# Designing an antibody Fv against SdhE

The target is the FAD assembly factor SdhE from Guyparkeria, whose residues appear without a prefix: MFEDERRARLRWRCRRGLRELDLLLGPFAERQLPVLAPDELDTLDRLLTAADQDLQSWFLGRERPSDDSLADLVERIRQQARSSE

The starting Fv, with its heavy (H:) and light (L:) chains each numbered sequentially: VH: QVQLQQSAAELARPGASVKMSCKASGYTFTEIAVHWIKQRPGQGLEWIGYIFPAGDDIEYNQKFRDKTTLTADKSSSTAYMQLSSLTSEDSAVYYCARDTENYPGFPYWGQGTLVTVSA VL: QAVVTQESALTTSPGETVTLTCRSSTGLVANSQEVNWVQEKPDHLFTGLIGGTSNRIPGVPARFSGSLIGDKAALTITGAQTEDEAIYFCALVTSDGHVFGGGTKLTVL

Co-folded model of the target and the binder:
């Protein structure tokens, strides 16, 4: 199973069905996900296992993930959303 | 050019099972989820579930979890739905529909498979 | 699970603007919920029109638009045509799947 299917599955998992999350994760999946390195894909995989409530609180900046790699990825997603403005 | 071709109508007895197919063409089958939807005569639409073929990511409407099994064959670009323990309540037209790539939606639908359950 | 409510029937005329609405019992804005729009023509011909509340699906005529008006999703047909006579379903997107409304029968006279 190729890297293309892994990226397709992760792109699918970025769709949460909640407007706030999809506005952040959608552009990220479109623009950044295709060029993530394998270790960054691993981090994204772990991030997407989080509950939507946790994702919302992290993306709003109310909380920070305890894992440094997750925190860095959250910040990258937040920065992508700000650049889209 | 996207097409979803569904299998022929089914006539079945109560208690039996039927398995129907949805052959996809015109896009990369493994990259987009396929949904299944039920329509009974004179009634609206009920969402049954989806399958995302890469990695077999599957979600069921709780109402249908014990009734349905969703599978996919990546080599033939075909999604399947099996209905078990059939009753008259299962008589309906069943559709497959493709999702979109980046936002939710149902852009393309199959022509439907009619299931008739009669004693 | 949410109850999704649509007008049962609406009538319009060619060239008129008509708006169909879709309401969720749980509140679209309060729950950040998205809505899809689907058209059914005879005999069981289904096509998608709008995804994610406002994204016109490629190939759908520009007269169809989706929006959020207050706490309702809206499908607006600007300059209705006779071929727009159909049943229109909205589908609420939730974390546990999709919930369809009962459908609106649009008549174009």
């Amino acid at each position: 199973m190729f890297e293309d299917e892994r990226r397709a599955r992760l792109r699918w998992r970025c769709r949460r069905g909640l407007r706030e999350l999809d506005l952040l994760l959608g552009p990220f999946a479109e623009r950044q996900l295709p060029v993530l390195a394998p270790d960054e894909l691993d981090t994204l995989d772990r991030l997407l296992t989080a509950a939507d409530q946790d994702l919302q609180s992290w993306f709003l900046g109310r909380e920070r993930p305890s894992d440094d790699s997750l925190a860095d990825l959250v910040e990258r997603i937040r920065q992508q959303a700000r650049s889209s403005e | 050019q996207v097409q979803l071709q569904q299998s022929a109508a089914e006539l079945a007895r109560p208690g039996a099972s039927v398995k129907m197919s949805c052959k996809a063409s015109g896009y990369t089958f493994t990259e987009i989820a396929v949904h299944w939807i039920k329509q009974r005569p004179g009634q609206g639409l009920e969402w049954i579930g989806y399958i995302f073929p890469a990695g077999d990511d599957i979600e069921y409407n709780q109402k249908f979890r014990d009734k349905t099994t969703l599978t996919a064959d990546k080599s033939s670009s075909t999604a399947y739905m099996q209905l078990s323990s059939l009753t008259s309540e299962d008589s309906a037209v069943y559709y497959c529909a493709r999702d979109t790539e980046n936002y939710p939606g149902f852009p393309y639908w199959g022509q439907g498979t009619l299931v008739t359950v009669s004693a | 699970q949410a109850v999704v409510t649509q007008e049962s029937a609406l009538t319009t005329s060619p060239g008129e603007t008509v708006t169909l609405t879709c309401r969720s019992s749980t509140g679209l804005v309060a729950n950040s919920q998205e809505v899809n729009w689907v058209q059914e023509k005879p005999d069981h011909l289904f096509t998608g029109l709008i995804g994610g509340t406002s994204n016109r699906i490629p190939g759908v005529p520009a007269r169809f638009s989706g929006s959020l008006i207050g706490d309702k999703a809206a499908l607006t047909i600007t300059g209705a045509q006779t071929e727009d006579e159909a049943i229109y379903f909205c589908a609420l997107v939730t974390s546990d799947g999709h919930v369809f409304g009962g459908g609106t029968k649009l008549t174009v006279l």

Every structure and every effect on binding described here is a computational prediction, not a measurement.

## 1. H:T100K + L:V93L

Which way does predicted binding move with H:T100K + L:V93L? Sharply downward from the starting design, which remains the template.

In the template, H:T100 in CDR-H3 has a backbone hydrogen bond with target R15, and L:V93 in CDR-L3 grazes G17. Lysine may be unwelcome beside an arginine, and leucine may crowd the target loop. The mutant cannot be placed reliably, however, and neither substitution can be singled out.

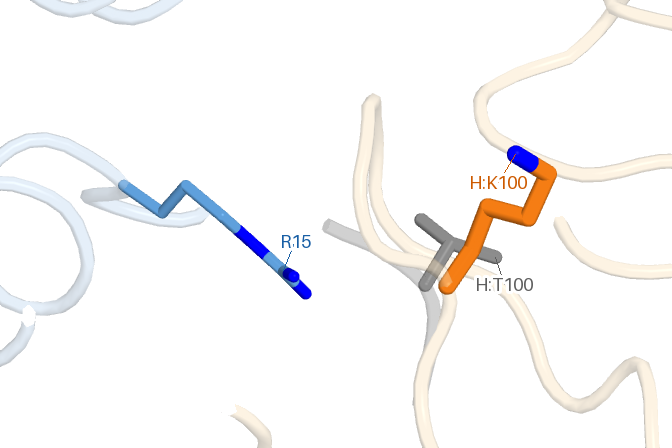
H:T100K near target R15, laid onto the template's pose, with the old side chain gray, the new one orange and target residues blue. Only one of the repeated predictions is pictured each time, with dashes for its possible hydrogen bonds; the text follows the consensus of the predictions, so the two can differ.

## 2. H:G55P + H:D57Y

If we introduce H:G55P + H:D57Y, does predicted binding go down? Yes, it drops steeply, and we keep the template.

These CDR-H2 residues start with only faint contacts, H:G55 with target R9 and H:D57 with W12 and R13. Proline restricts the backbone, while tyrosine replaces a small acid with a bulky ring near arginines. Either could matter, but the mutant has no dependable pose to inspect.

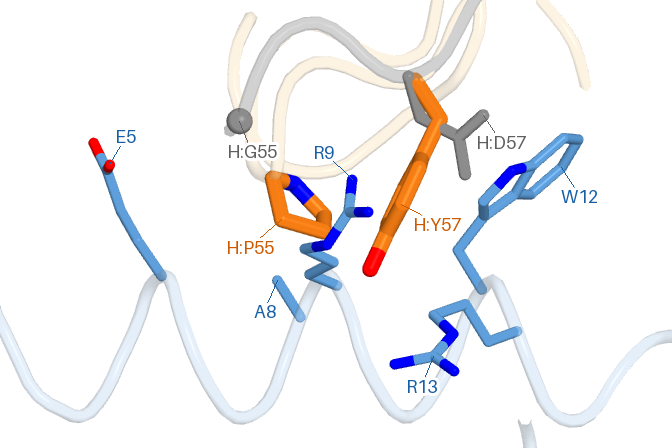
H:G55P + H:D57Y laid onto the template's pose, with target E5, A8, R9, W12 and R13.

## 3. H:D57G

How does H:D57G stack up against the template on predicted binding? Far behind it.

Glycine removes the side chain that brushes target W12 and R13, and the model no longer settles on a binding position. Such light contact does not explain so large a loss. The aspartate may offer a useful negative charge or help shape CDR-H2.

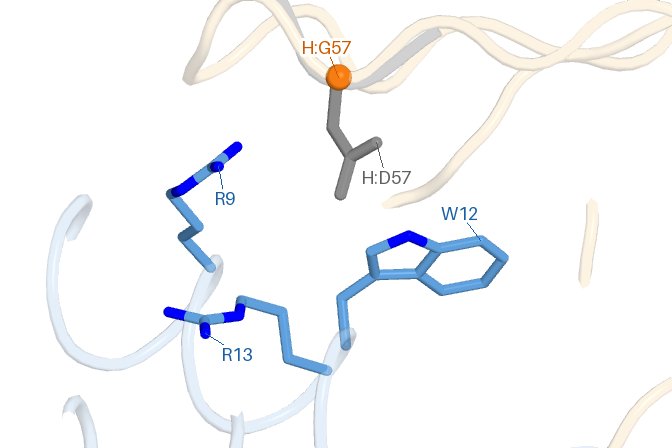
H:D57G laid onto the template's pose, beside target R9, W12 and R13.

## 4. H:D57Q

Should we prioritize H:D57Q when choosing binders to make? No, predicted binding falls a long way.

Glutamine is polar, but longer than aspartate and uncharged. Once more the mutant's placement is uncertain. Polarity alone does not seem to be enough beside target W12 and R13.

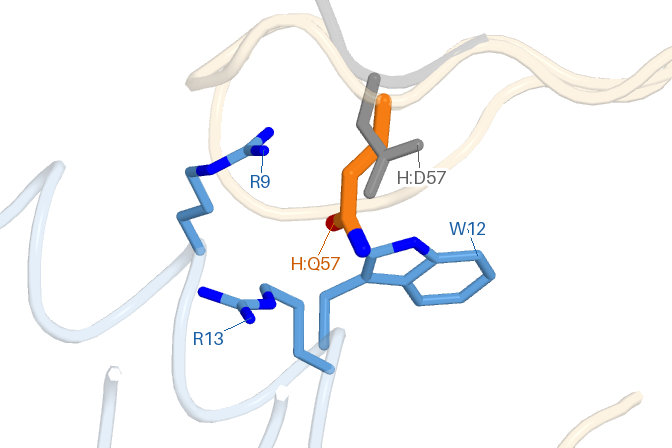
H:D57Q laid onto the template's pose, beside target R9, W12 and R13.

## 5. L:S32G

Is L:S32G predicted to bind less or more avidly than the template? More avidly, and it becomes the new template.

Position L:32 in CDR-L1 hydrogen bonds to target R19, backbone to backbone, as either serine or glycine. The gains appear in the heavy chain: H:G55 forms a backbone hydrogen bond with E5, and H:D57 rests against R9 and makes a salt bridge with R13. Glycine's small size and flexibility may let the whole Fv seat more closely.

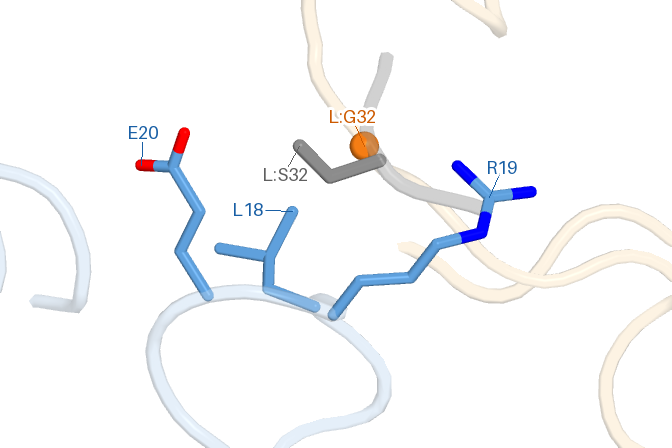
L:S32G with target L18, R19 and E20.

## 6. H:Y50L + H:F52M

Is H:Y50L + H:F52M tolerated without loss of predicted affinity? No, some is lost, and the template stands.

In CDR-H2, H:Y50 lies against target W12 and hydrogen bonds to it, while H:F52 covers A8, R9 and W12. Leucine keeps the contact but cannot make the bond, and methionine no longer reaches R9. H:E31 picks up A8, but the H:G55 bond to E5 goes, as do the salt bridges from H:D57 and H:E59 to R13. Aromatic rings seem to suit this helix better, though their separate contributions are unknown.

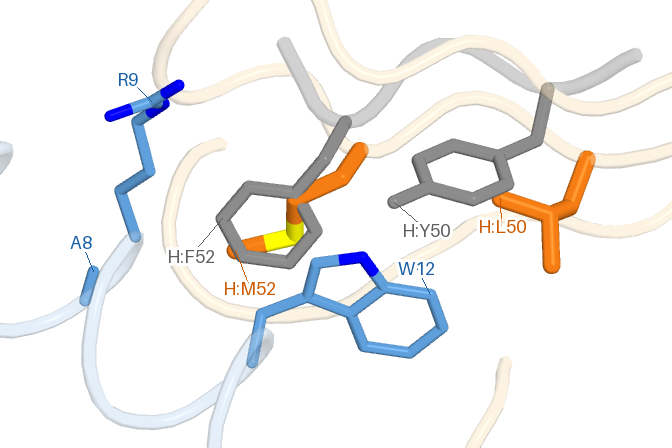
H:Y50L + H:F52M with target A8, R9 and W12.

## 7. H:D57N

In which direction does H:D57N shift predicted binding? Far downward, so the aspartate stays.

In the current template, H:D57 lies against target R9 and W12 and pairs its charge with R9 and R13. Asparagine retains only a glancing contact with W12. The H:G55 bond to E5, the H:E59 bridge to R13 and the H:D99 contact with W12 also disappear. Since asparagine has nearly the shape of aspartate, charge is the likely requirement, which also fits the glycine and glutamine mutants.

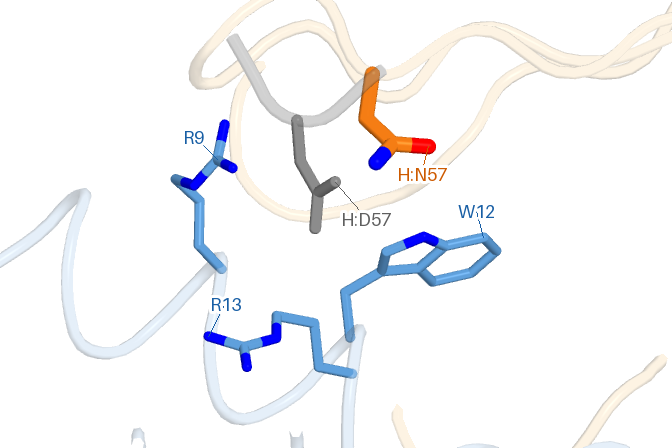
H:D57N with target R9, W12 and R13.

## 8. L:E34T

Does predicted binding go down if we introduce L:E34T? Yes, it drops, and the template is unchanged.

L:E34 in CDR-L1 lies along target G17 and R19, bonds to the G17 backbone through its own, and forms a salt bridge with R19. Threonine only touches R19, and the hydrogen bonds from L:T53 to R19 and H:G55 to E5 are lost. Glutamate does sit near the like charge of target D22, but its contacts apparently outweigh that repulsion.

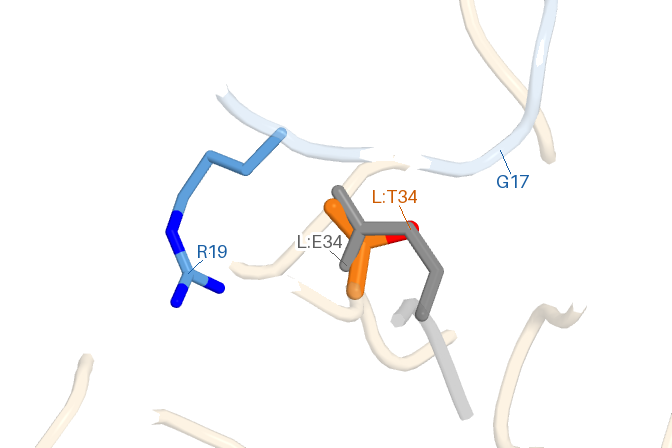
L:E34T with target G17 and R19.

## 9. H:D99E + L:T53D

Where does H:D99E + L:T53D stand against the template on predicted binding? Far behind, so neither substitution is kept.

In CDR-H3, the longer H:E99 preserves the salt bridge to target R15 and trades packing against W12 for a hydrogen bond. In CDR-L2, L:D53 turns a hydrogen bond with R19 into a salt bridge, and nearby L:E34 gains contact with L18. Yet H:Y50 loses its bond to W12, H:G55 its bond to E5, and H:E59 its bridge to R13. Attractive local pairings may come at the expense of the wider fit.

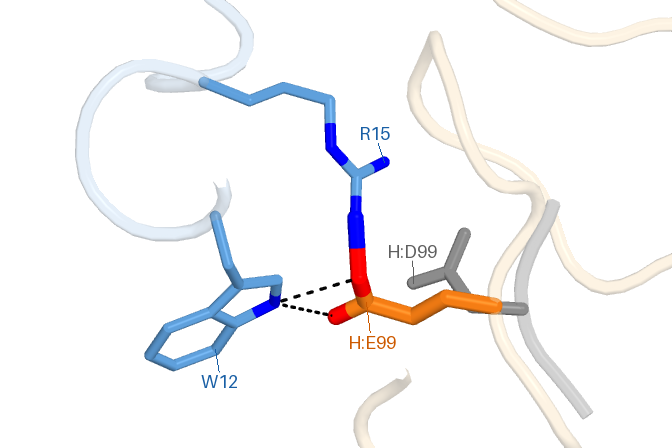
H:D99E with target W12 and R15.

## 10. H:Y50L + L:E34A

Does H:Y50L + L:E34A deserve priority among binders to make? No, predicted binding falls heavily.

Leucine again touches target W12 without hydrogen bonding to it. Alanine keeps the backbone bond to G17 but gives up glutamate's packing and its salt bridge with R19. CDR-H2 also loses its bond to E5 and its bridges to R13. Weakening both chains' holds at once plausibly explains the size of the drop.

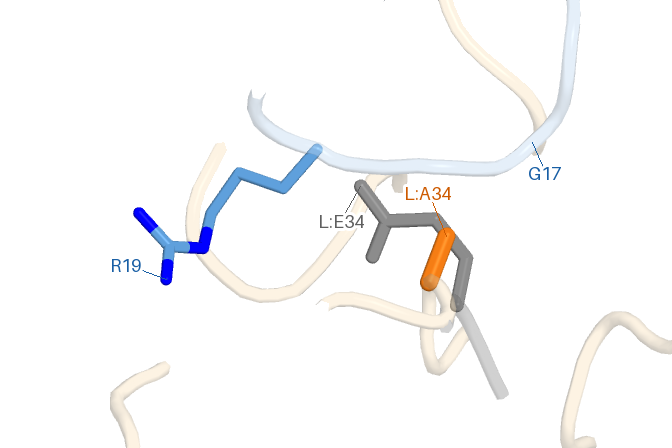
L:E34A with target G17 and R19.

## 11. L:V93E + L:S95G

Should we expect L:V93E + L:S95G to bind less or more avidly than the template? More avidly, and both substitutions enter the template.

In CDR-L3, glutamate sits against target G17 as valine did, and glycine skims D52 as serine did. H:T100 even loses its backbone bond to R15, so the contacts do not explain the gain. An extra acid may suit this arginine-rich loop, or glycine may relax CDR-L3, but neither is tested alone.

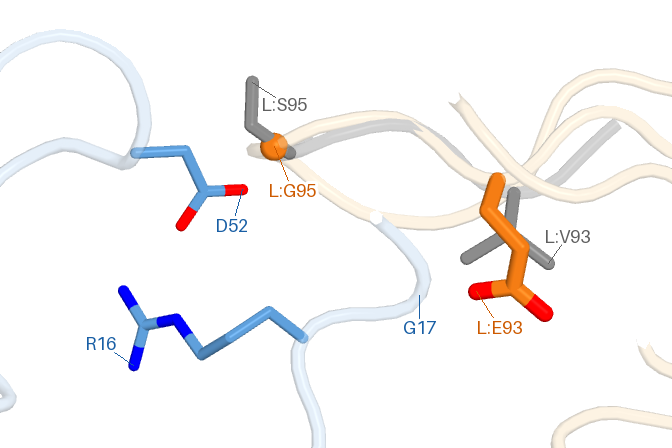
L:V93E + L:S95G with target R16, G17 and D52.

## 12. L:Q33F

Can the design take L:Q33F without losing predicted affinity? No, a great deal is lost, and the template stands.

Glutamine at this CDR-L1 position rests against target L18, and so does phenylalanine. Meanwhile L:E34 loses its backbone bond to G17, H:D57 its packing against R9, and H:E59 its bridge to R13. A ring with no polar group adds no new partner here and may shift the binder.

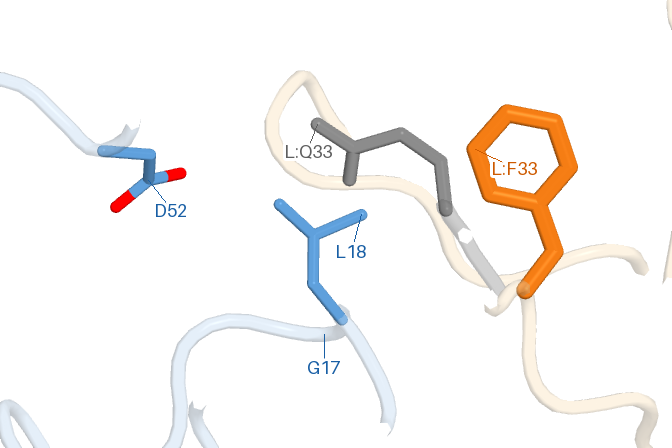
L:Q33F with target G17, L18 and D52.

## 13. H:E59L

What is the predicted direction of change in binding for H:E59L? Steeply downward, so the glutamate is retained.

H:E59 in CDR-H2 forms a salt bridge with target R13, whereas leucine finds no lasting contact. The neighboring H:D57 bridge to R13 goes too, along with the L:Q33 contact with L18 and the L:E34 bond to G17. These heavy-chain acids probably work together to hold R13.

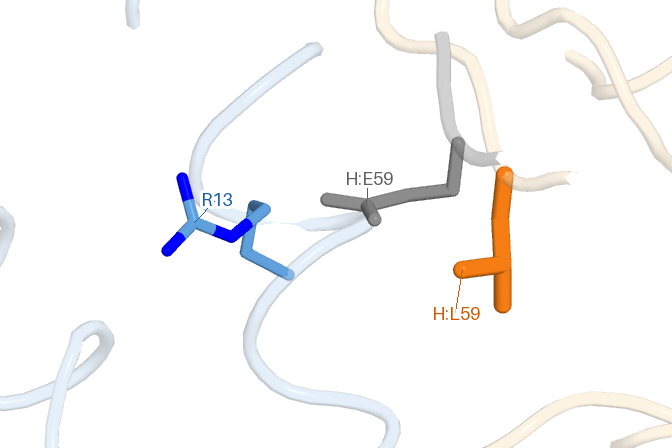
H:E59L with target R13.

## 14. L:G32T

If we put in L:G32T, does predicted binding decline? Yes, by a wide margin, and glycine stays.

Threonine loses the backbone bond to target R19 and only brushes G17, L18 and R19. H:T100 regains its bond to R15, but H:D57 slips from R9, and both H:D57 and H:E59 release R13. Glycine leads serine, while branched threonine does poorly, suggesting that this spot needs room or backbone freedom.

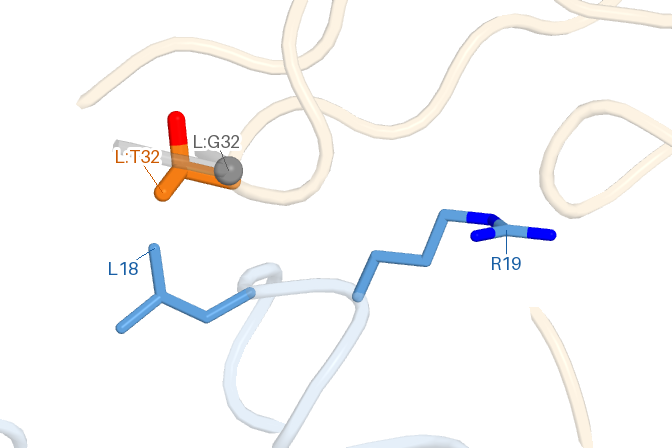
L:G32T with target L18 and R19.

## 15. H:T100G + L:E34W

How does H:T100G + L:E34W compare with the template on predicted binding? It falls behind and is set aside.

Position H:100 has only slight contact with target R15 before and after. Tryptophan at L:34 spreads over G17, R19, D22 and L23 and hydrogen bonds to D22, but gives up the R19 salt bridge and the G17 backbone bond. Also lost are H:D57's packing against R9, H:E59's bridge to R13 and H:Y103's backbone bond to R15. The broader contact does not seem to compensate, though either substitution could contribute to the decline.

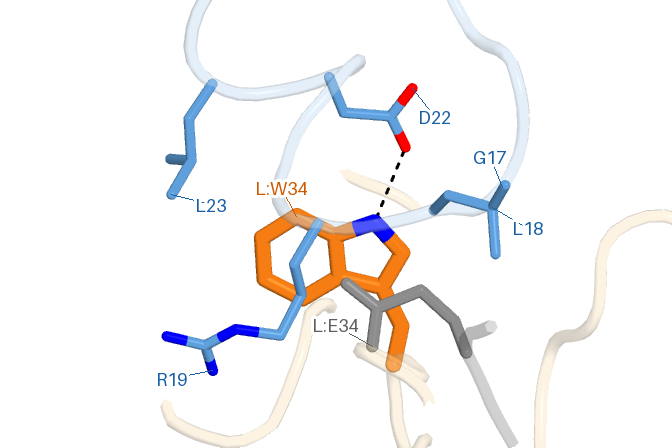
L:E34W with target G17, L18, R19, D22 and L23.

## 16. L:E93D

Should L:E93D go near the top of the list to make? No, predicted binding is much weaker.

Aspartate keeps both the negative charge and the contact with target G17, while H:D57 loses its packing against R9. That small change hardly accounts for the result. Charge alone is evidently insufficient at L:93, and glutamate's extra reach may matter.

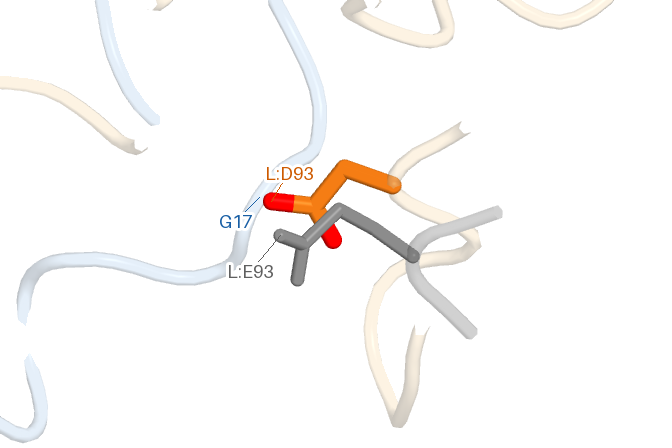
L:E93D with target G17.

## 17. L:E34D

Does the model have L:E34D binding less or more avidly than the template? Much less avidly, so the template holds.

Aspartate keeps the salt bridge with target R19 and remains near the like charge of D22. It loses the packing along G17 and R19 and the backbone bond to G17, and H:E59 lets go of R13. Considered alongside threonine, this suggests that L:34 needs glutamate's combination of length and charge.

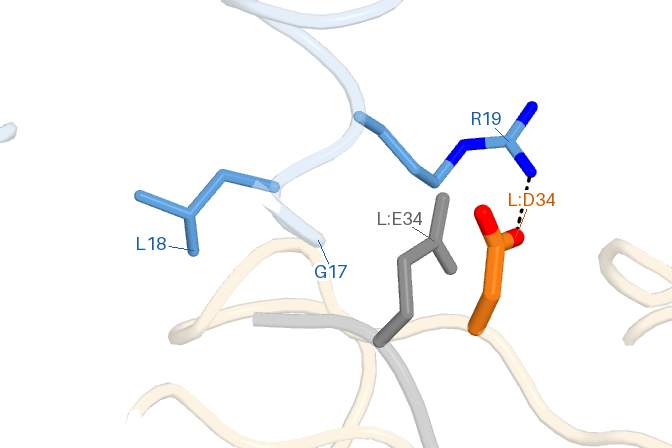
L:E34D with target G17, L18 and R19.

## 18. L:Q33Y

Is L:Q33Y tolerated with no loss of predicted affinity? Yes, predicted affinity even improves, and this mutant becomes the template.

Tyrosine keeps glutamine's contact with target L18 and adds a hydrogen bond to D52. Phenylalanine, which fares much worse, differs only in lacking the hydroxyl. The ring therefore seems useful when it carries a polar tip that can reach D52.

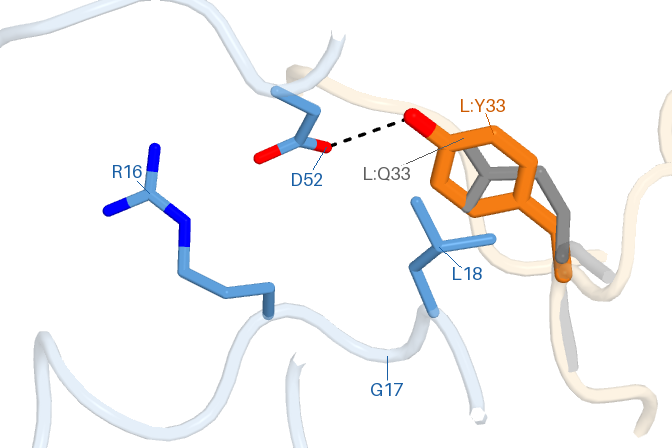
L:Q33Y with target R16, G17, L18 and D52.

## The final design and what SdhE wants

The best design carries L:S32G + L:Q33Y + L:V93E + L:S95G, with the heavy chain unchanged. It is predicted to bind far better than the start, and its interface is modelled with confidence.

Its sequence is: VH: QVQLQQSAAELARPGASVKMSCKASGYTFTEIAVHWIKQRPGQGLEWIGYIFPAGDDIEYNQKFRDKTTLTADKSSSTAYMQLSSLTSEDSAVYYCARDTENYPGFPYWGQGTLVTVSA VL: QAVVTQESALTTSPGETVTLTCRSSTGLVANGYEVNWVQEKPDHLFTGLIGGTSNRIPGVPARFSGSLIGDKAALTITGAQTEDEAIYFCALETGDGHVFGGGTKLTVL

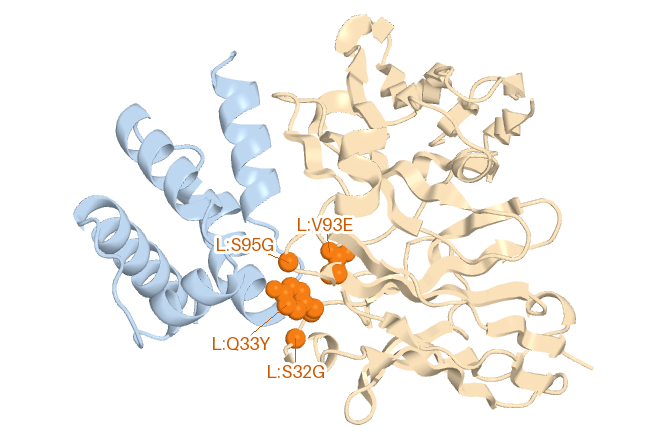
The whole final complex, with the target pale blue, the binder pale orange and side chains that differ from the start as orange spheres.

Around target W12, the predictions favor aromatic H:Y50 and H:F52, with H:A33 and H:D99 completing the enclosure. At target E5, H:A54 provides packing and framework H:K74 a salt bridge, though neither is varied here.

For the target's arginines, they favor well-placed acids: H:D57 for R13, H:D99 for R15 and L:E34 for R19. H:Y103 adds a backbone bond to R15, and H:P104 lies against it. H:E59 also appears worth keeping, although its bridge to R13 is not among the final design's contacts.

Along the target loop from G17 to R19, the predictions favor glycine at L:32 for close backbone pairing, tyrosine at L:33 to span L18 and D52, and glutamate at L:93 against G17, carried forward together with L:G95.

They disfavor removing the charge at H:57 or H:59, shortening L:E34 or L:E93 to aspartate, branching at L:32, and a ring without a hydroxyl at L:33. They also argue against accepting a new local contact when it loosens the binder's hold elsewhere on the target.